Mutating a minibinder against the IS66 accessory protein TnpB

The target is the IS66 family insertion sequence element accessory protein TnpB, from Alphaproteobacteria.

Target sequence: MLMPSQGVRILVATRPVDFRKGHDGLASMVQSALAQDPFTGTVFVFRAKRADRMKILFWDGSGLVMTYKRLEKNSFIWPAIRDGVITLNSPQFEALFAGLDWRRVRSLEPRRPAAAE

Starting minibinder sequence: DWLLKYLNSPLNKLKILLSRAVRAEGKSLKSPDEAIALLKKLGVYSEEYERIIRENDITVEYDPDRFGIATVHVKNQ

This is the structural model for those sequences.
């Protein structure tokens, strides 16, 4: 790992997962179902069958961290349920996490980045 | 917001870098001096990383019995 590169890689699993799984269960699924290494610092985002809840799993170098968010009223706007994962950039992830339409967030190559989208 | 700030912090970037490097070598780092030496060997040393390693007494434990996970120990965590 020599590249200080592009920041954190964020992957969203498009198929719902069983939210009764804990840290080890989700890490095992990352390995077996997504063919990814859960211990690299990549942020994995999961949806349940119900679209109003989200789990996030990542290895921070010293432990597996799992964060759980449930919206009180609305649902998250998830990508279509398909094979594997999709990659989000940081602004797209922030929109998804906030329950906003991440698809309207564009990753631009401007002369200067926009302050807001 | 807090998540991305945490993930992009110099401490967290360093923890991930050391964890990955130790996994590749298969060998623990038992002291800050060993961690600094490894960063220099890999060509990723910086004064900021050295400061973080020394201030936090960073070591890394390699666990071959658990898929070769390399756990970074930070004295203040």
């Amino acid at each position: 790992m020599l590249m200080p590169s592009q920041g954190v890689r964020i992957l969203v699993a498009t198929r719902p997962v069983d939210f009764r799984k804990g840290h080890d269960g989700l890490a095992s699924m990352v390995q077996s179902a997504l063919a990814q290494d859960p211990f690299t610092g990549t942020v994995f985002v999961f949806r349940a069958k119900r679209a109003d809840r989200m789990k996030i799993l990542f290895w921070d170098g010293s432990g597996l961290v799992m964060t759980y968010k449930r919206l009180e009223k609305n649902s998250f706007i998830w990508p279509a349920i398909r094979d594997g994962v999709i990659t989000l950039n940081s602004p797209q992830f922030e929109a998804l996490f906030a329950g906003l339409d991440w698809r309207r967030v564009r990753s631009l190559e401007p002369r200067r980045p926009a302050a807001a989208e | 917001d807090w998540l991305l700030k945490y993930l992009n912090s110099p401490l967290n970037k360093l923890k991930i870098l050391l964890s990955r490097a130790v996994r590749a070598e298969g060998k623990s780092l038992k002291s800050p001096d060993e961690a600094i030496a490894l960063l220099k060997k890999l060509g990723v040393y910086s004064e900021e990383y050295e400061r973080i390693i020394r201030e936090n007494d960073i070591t890394v434990e390699y666990d071959p019995d658990r898929f070769g996970i390399a756990t970074v120990h930070v004295k203040n965590q």

All complex structures here are predictions, and the effects on binding are computed from them rather than measured.

The first design carries I16L, which is predicted to leave binding about the same. Either side chain, projecting from the binder's second helix, rests against target Gly41, Trp59 and Asp60, so this site appears to accept both hydrophobic shapes. The starting sequence remains the working design.

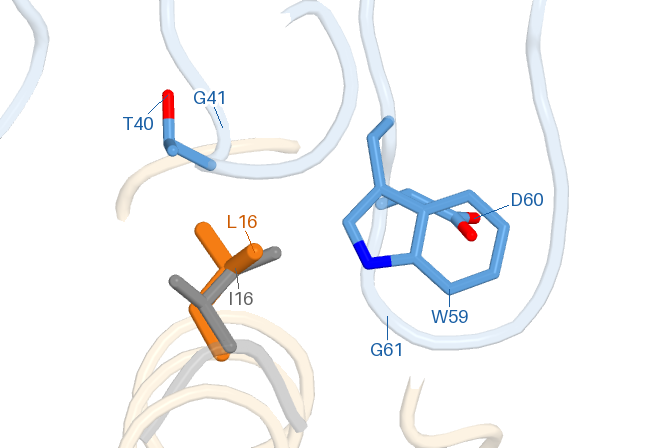
I16L, with the old side chain in gray, the new one in orange and target residues, including Gly41, Trp59 and Asp60, in blue. Throughout, dashed lines are the polar contacts of just the one model drawn; some don't hold up in repeat predictions, and the text doesn't count them.

D1S, at the binder's N-terminus, is predicted to strengthen binding greatly. Asp1 places a negative charge near target Glu94, whereas Ser1 hydrogen bonds to that glutamate through both backbone and side chain. Trading repulsion for hydrogen bonds probably outweighs the loss of some packing elsewhere. D1S enters the working design.

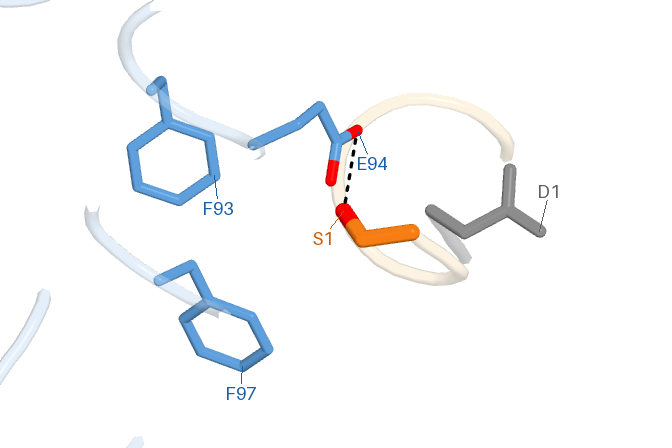
D1S beside target Phe93, Glu94 and Phe97.

In the second helix, R20I is predicted to weaken binding. Arg20 donates a hydrogen bond to the backbone of target Thr40, while isoleucine can only lean against Thr40 and target Leu2. Binder Ile16 also loses touch with target Trp59. The new packing apparently fails to repay these losses, and Arg20 stays.

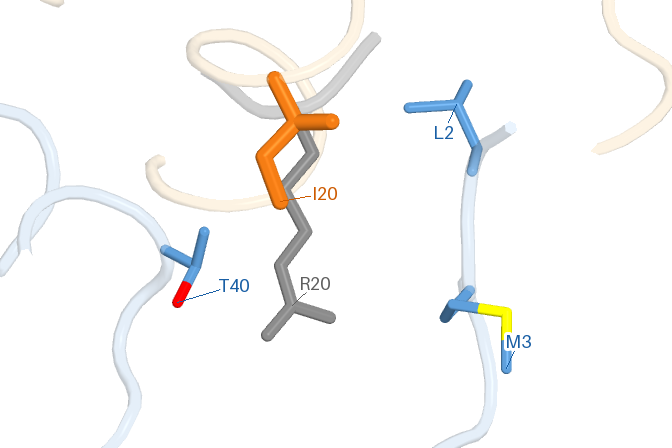
R20I with target Leu2, Met3 and Thr40.

A24M, a turn further along, has little effect on predicted binding. Ala24 makes no lasting contact, and the longer methionine reaches target Leu2, but contacts elsewhere are both gained and lost. Touching more of the target is not necessarily a benefit, and the mutation is dropped.

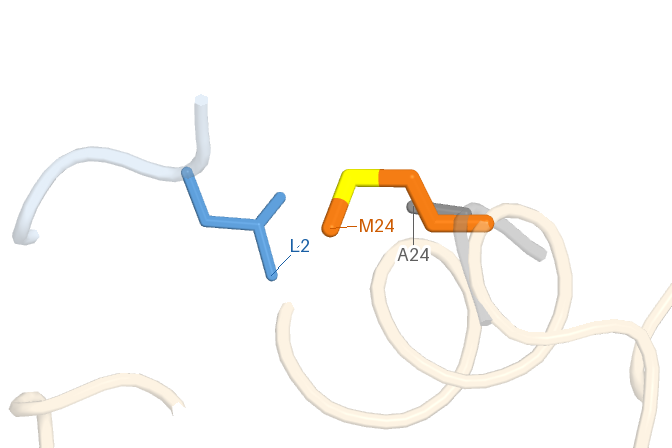
A24M near target Leu2.

With the loop mutation F67Y, predicted binding is essentially unchanged. Phe67 lies against target Gln31 and Phe39, and tyrosine keeps only the Gln31 contact. This ring's contact with Phe39 therefore seems to contribute little. The working design retains phenylalanine.

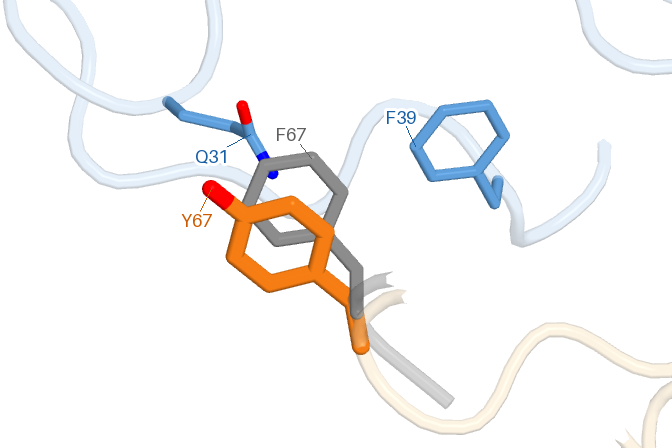
F67Y with target Gln31 and Phe39.

N8K, in the first helix, is predicted neither to strengthen nor to weaken binding. Asn8 only grazes target Val8, while lysine settles against it and hydrogen bonds to target Ser90. These contacts do not explain the lack of gain, and Asn8 remains.

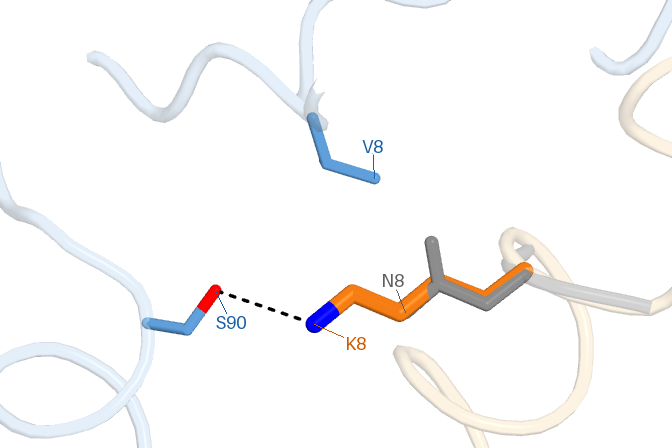
N8K beside target Val8 and Ser90.

The next design introduces L3I in the same helix and is predicted to strengthen binding. Both isomers contact the hydrophobic target residues Ile56 and Phe58. What changes is their neighbors: binder Leu4 now reaches target Val8 and Ile10, and binder Leu7 reaches target Asp60. Isoleucine branches closer to the backbone and may seat the helix more snugly. L3I is carried forward.

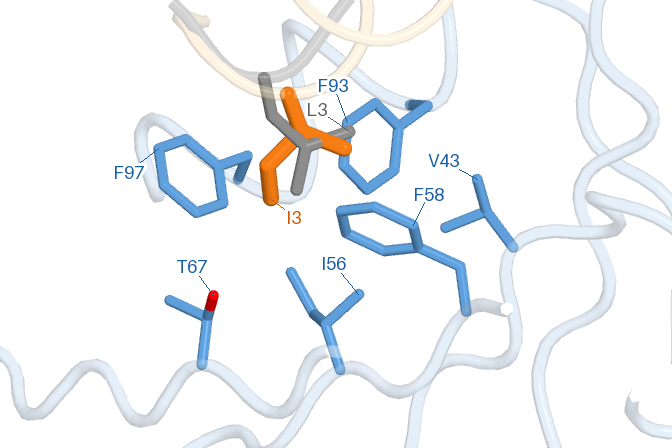
L3I among target residues including Ile56, Phe58 and Phe93.

L17W, in the second helix, is predicted to strengthen binding. Leu17 has no consistent partner, but tryptophan spreads across target Met1, Met3 and Pro4 and hydrogen bonds to the backbone of target Leu2. Its broad ring and NH donor seem well suited to the nonpolar side chains and available backbone of the target's N-terminus. Trp17 joins Ser1 and Ile3 in the working design.

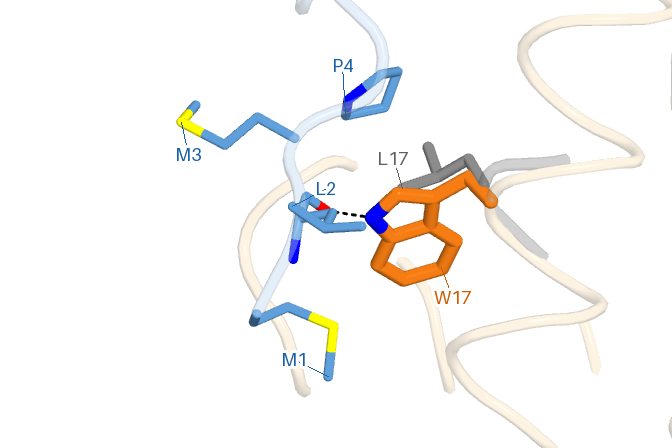
L17W with target Met1, Leu2, Met3 and Pro4.

Back in the first helix, Y6Q is predicted to weaken binding. Tyr6 does two jobs, lying against target Phe58 and Asp60 and hydrogen bonding to the latter. Glutamine merely brushes Asp60, which suggests that a polar group needs the ring's bulk and reach to be useful here. Tyr6 is kept.

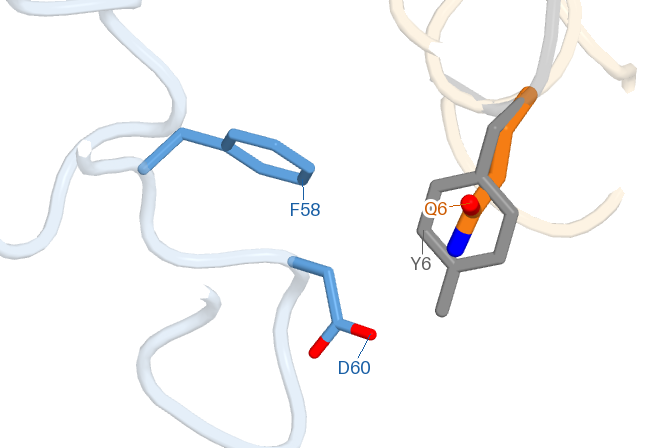
Y6Q beside target Phe58 and Asp60.

For S1R, at the binder's N-terminus, the prediction is a large weakening of binding. Although opposite in charge to target Glu94, arginine forms no salt bridge with it. It keeps the backbone hydrogen bond and lies along target Glu94 and Phe97, but loses the side-chain hydrogen bond. Taken with the aspartate result, this points to a preference for a small, neutral donor. Ser1 stays.

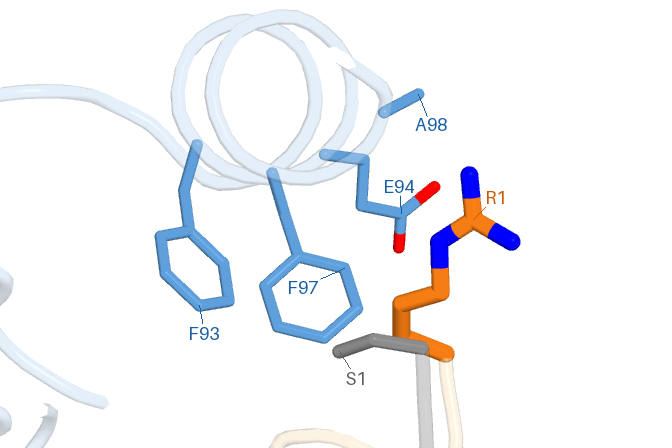
S1R with target Phe93, Glu94, Phe97 and Ala98.

V72N, in the second strand, is predicted to weaken binding sharply. Val72 sits against target Gly61, and its backbone hydrogen bonds to Gly61 and target Ser62. Asparagine holds none of these contacts, and binder Lys15 loses its salt bridge to target Asp60 as the binder shifts. Valine favors strand conformations, so it probably keeps the backbone aligned for pairing. The mutation is discarded.

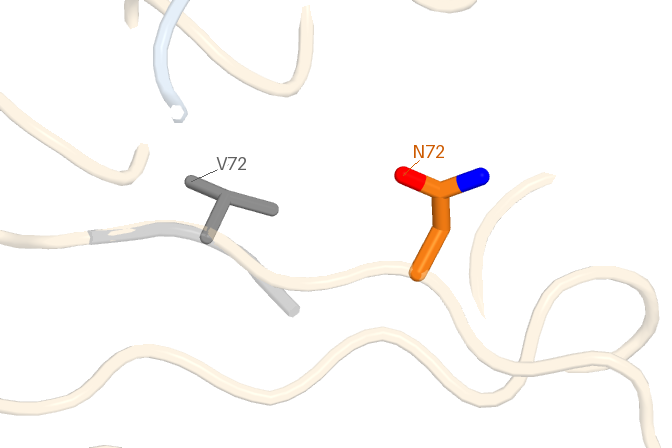
V72N, with the old binder overlaid on the new pose and no target residue near enough to draw.

In the third helix, L42A leaves predicted binding much as it was. Leu42 touches target Met1, which the short alanine does not reach. That contact appears dispensable, but removing it brings no advantage, so the working design is unchanged.

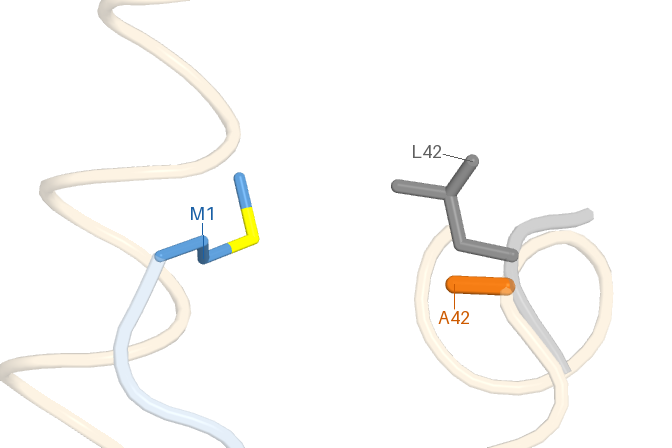
L42A near target Met1.

Y49M, in the fourth helix, makes no appreciable difference to predicted binding. A glancing contact between Tyr49 and target Pro4 gives way to one between methionine and target Met1. Neither seems to offer more than the other, and Tyr49 remains.

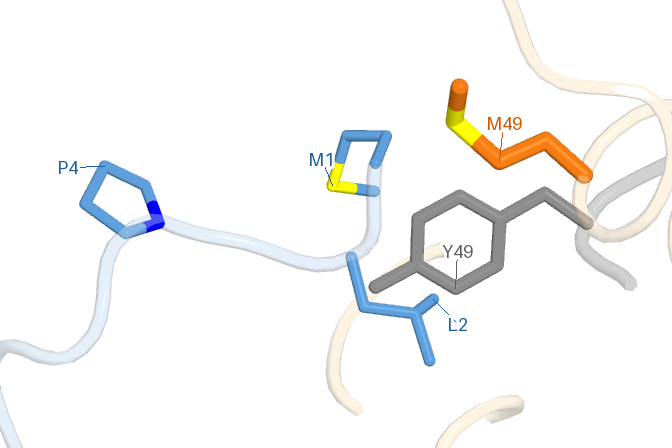
Y49M with target Met1, Leu2 and Pro4.

The second-helix mutation S19L is predicted to weaken binding greatly. Ser19 hydrogen bonds to target Trp59, whereas leucine's side chain cannot and meets target Thr40 instead. Binder Lys15 also loses its contacts with target Gly61 and Ser62. Although new hydrogen bonds form elsewhere, the site seems poorly suited to a larger, nonpolar residue. Ser19 is retained.

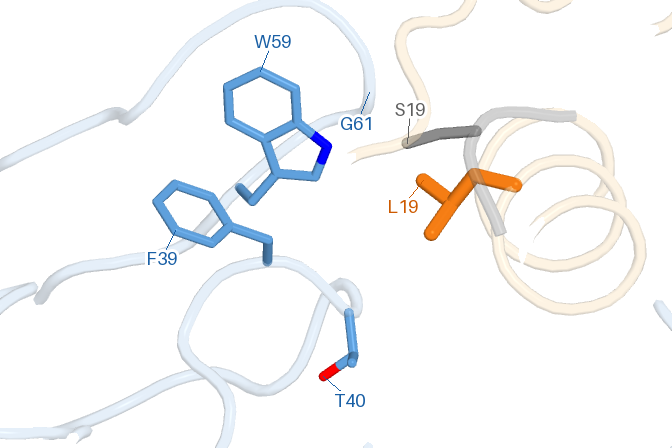
S19L among target Phe39, Thr40, Trp59 and Gly61.

With L7P, in the first helix, binding is predicted to weaken severely. Leu7 nestles against target Val8, Phe58 and Asp60. The proline variant cannot be placed reliably on the target, so its contacts are uncertain. Proline lacks the backbone NH that a helix needs and probably distorts this segment. Leu7 stays.

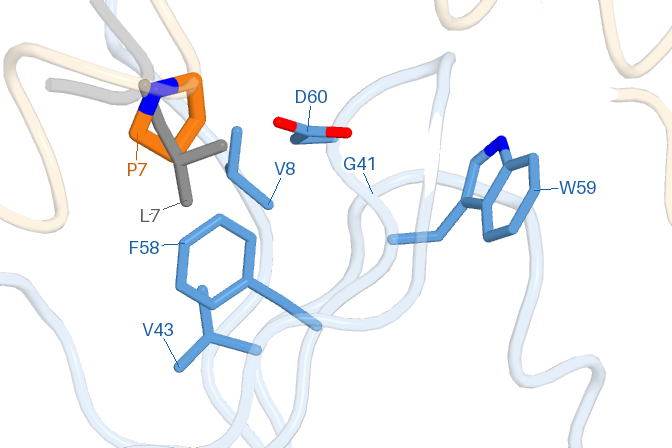
L7P with target residues including Val8, Phe58 and Asp60.

L42I, in the third helix, is predicted to weaken binding. Isoleucine only skims target Met1, but that is unlikely to be the cause, since alanine gives up the contact without penalty. Branching near the backbone may instead disturb the binder's packing: binder Trp2 loses target Phe58, and binder Ile16 exchanges target Gly41 for Trp59. Leu42 is kept.

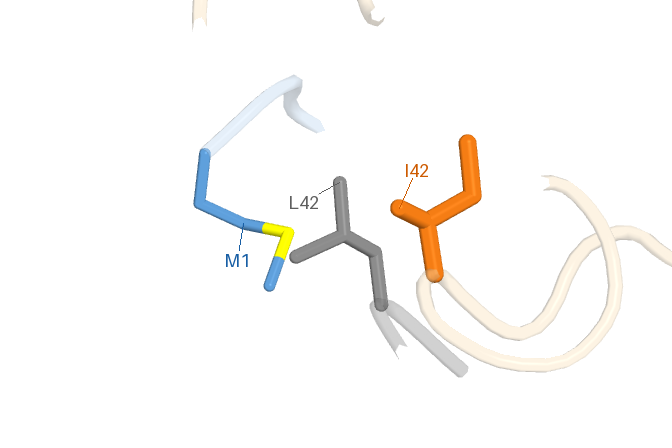
L42I near target Met1.

The best design overall combines D1S, L3I and L17W. It is predicted to bind far more strongly than the starting minibinder, and its interface is modeled with confidence.

Final sequence: SWILKYLNSPLNKLKIWLSRAVRAEGKSLKSPDEAIALLKKLGVYSEEYERIIRENDITVEYDPDRFGIATVHVKNQ

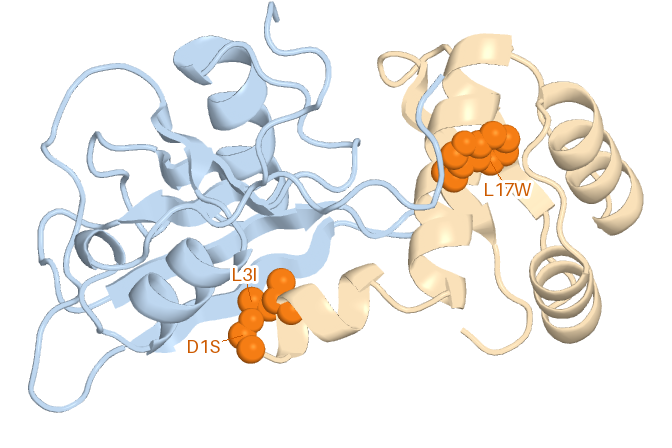
The whole final complex, with the target in pale blue, the binder in pale orange and the D1S, L3I and L17W side chains as orange spheres.

The predictions favor a binder whose first helix covers the target's hydrophobic surface around Val8, Ile56, Phe58 and Phe93 with nonpolar side chains, here Trp2, Ile3, Leu4 and Leu7. Binder position 1 does best with a small hydrogen-bond donor facing target Glu94, and position 6 with an aromatic ring that can also bond to target Asp60. In the second helix, they favor a small polar residue at 19 for target Trp59, tryptophan at 17 for the target's N-terminus, and arginine over isoleucine at 20. Position 16 accepts isoleucine or leucine, while binder Lys15 and Arg23 pair with target Asp60 and Asp37, respectively. A strand-forming residue at binder position 72 appears to maintain backbone pairing with target Gly61.

The same predictions argue against aspartate or arginine at binder position 1, glutamine at 6, proline within the first helix, isoleucine at 42, asparagine at 72, and nonpolar replacements at 19 or 20. Extra contacts from positions 8, 24 and 49 bring no predicted gain with the residues tried.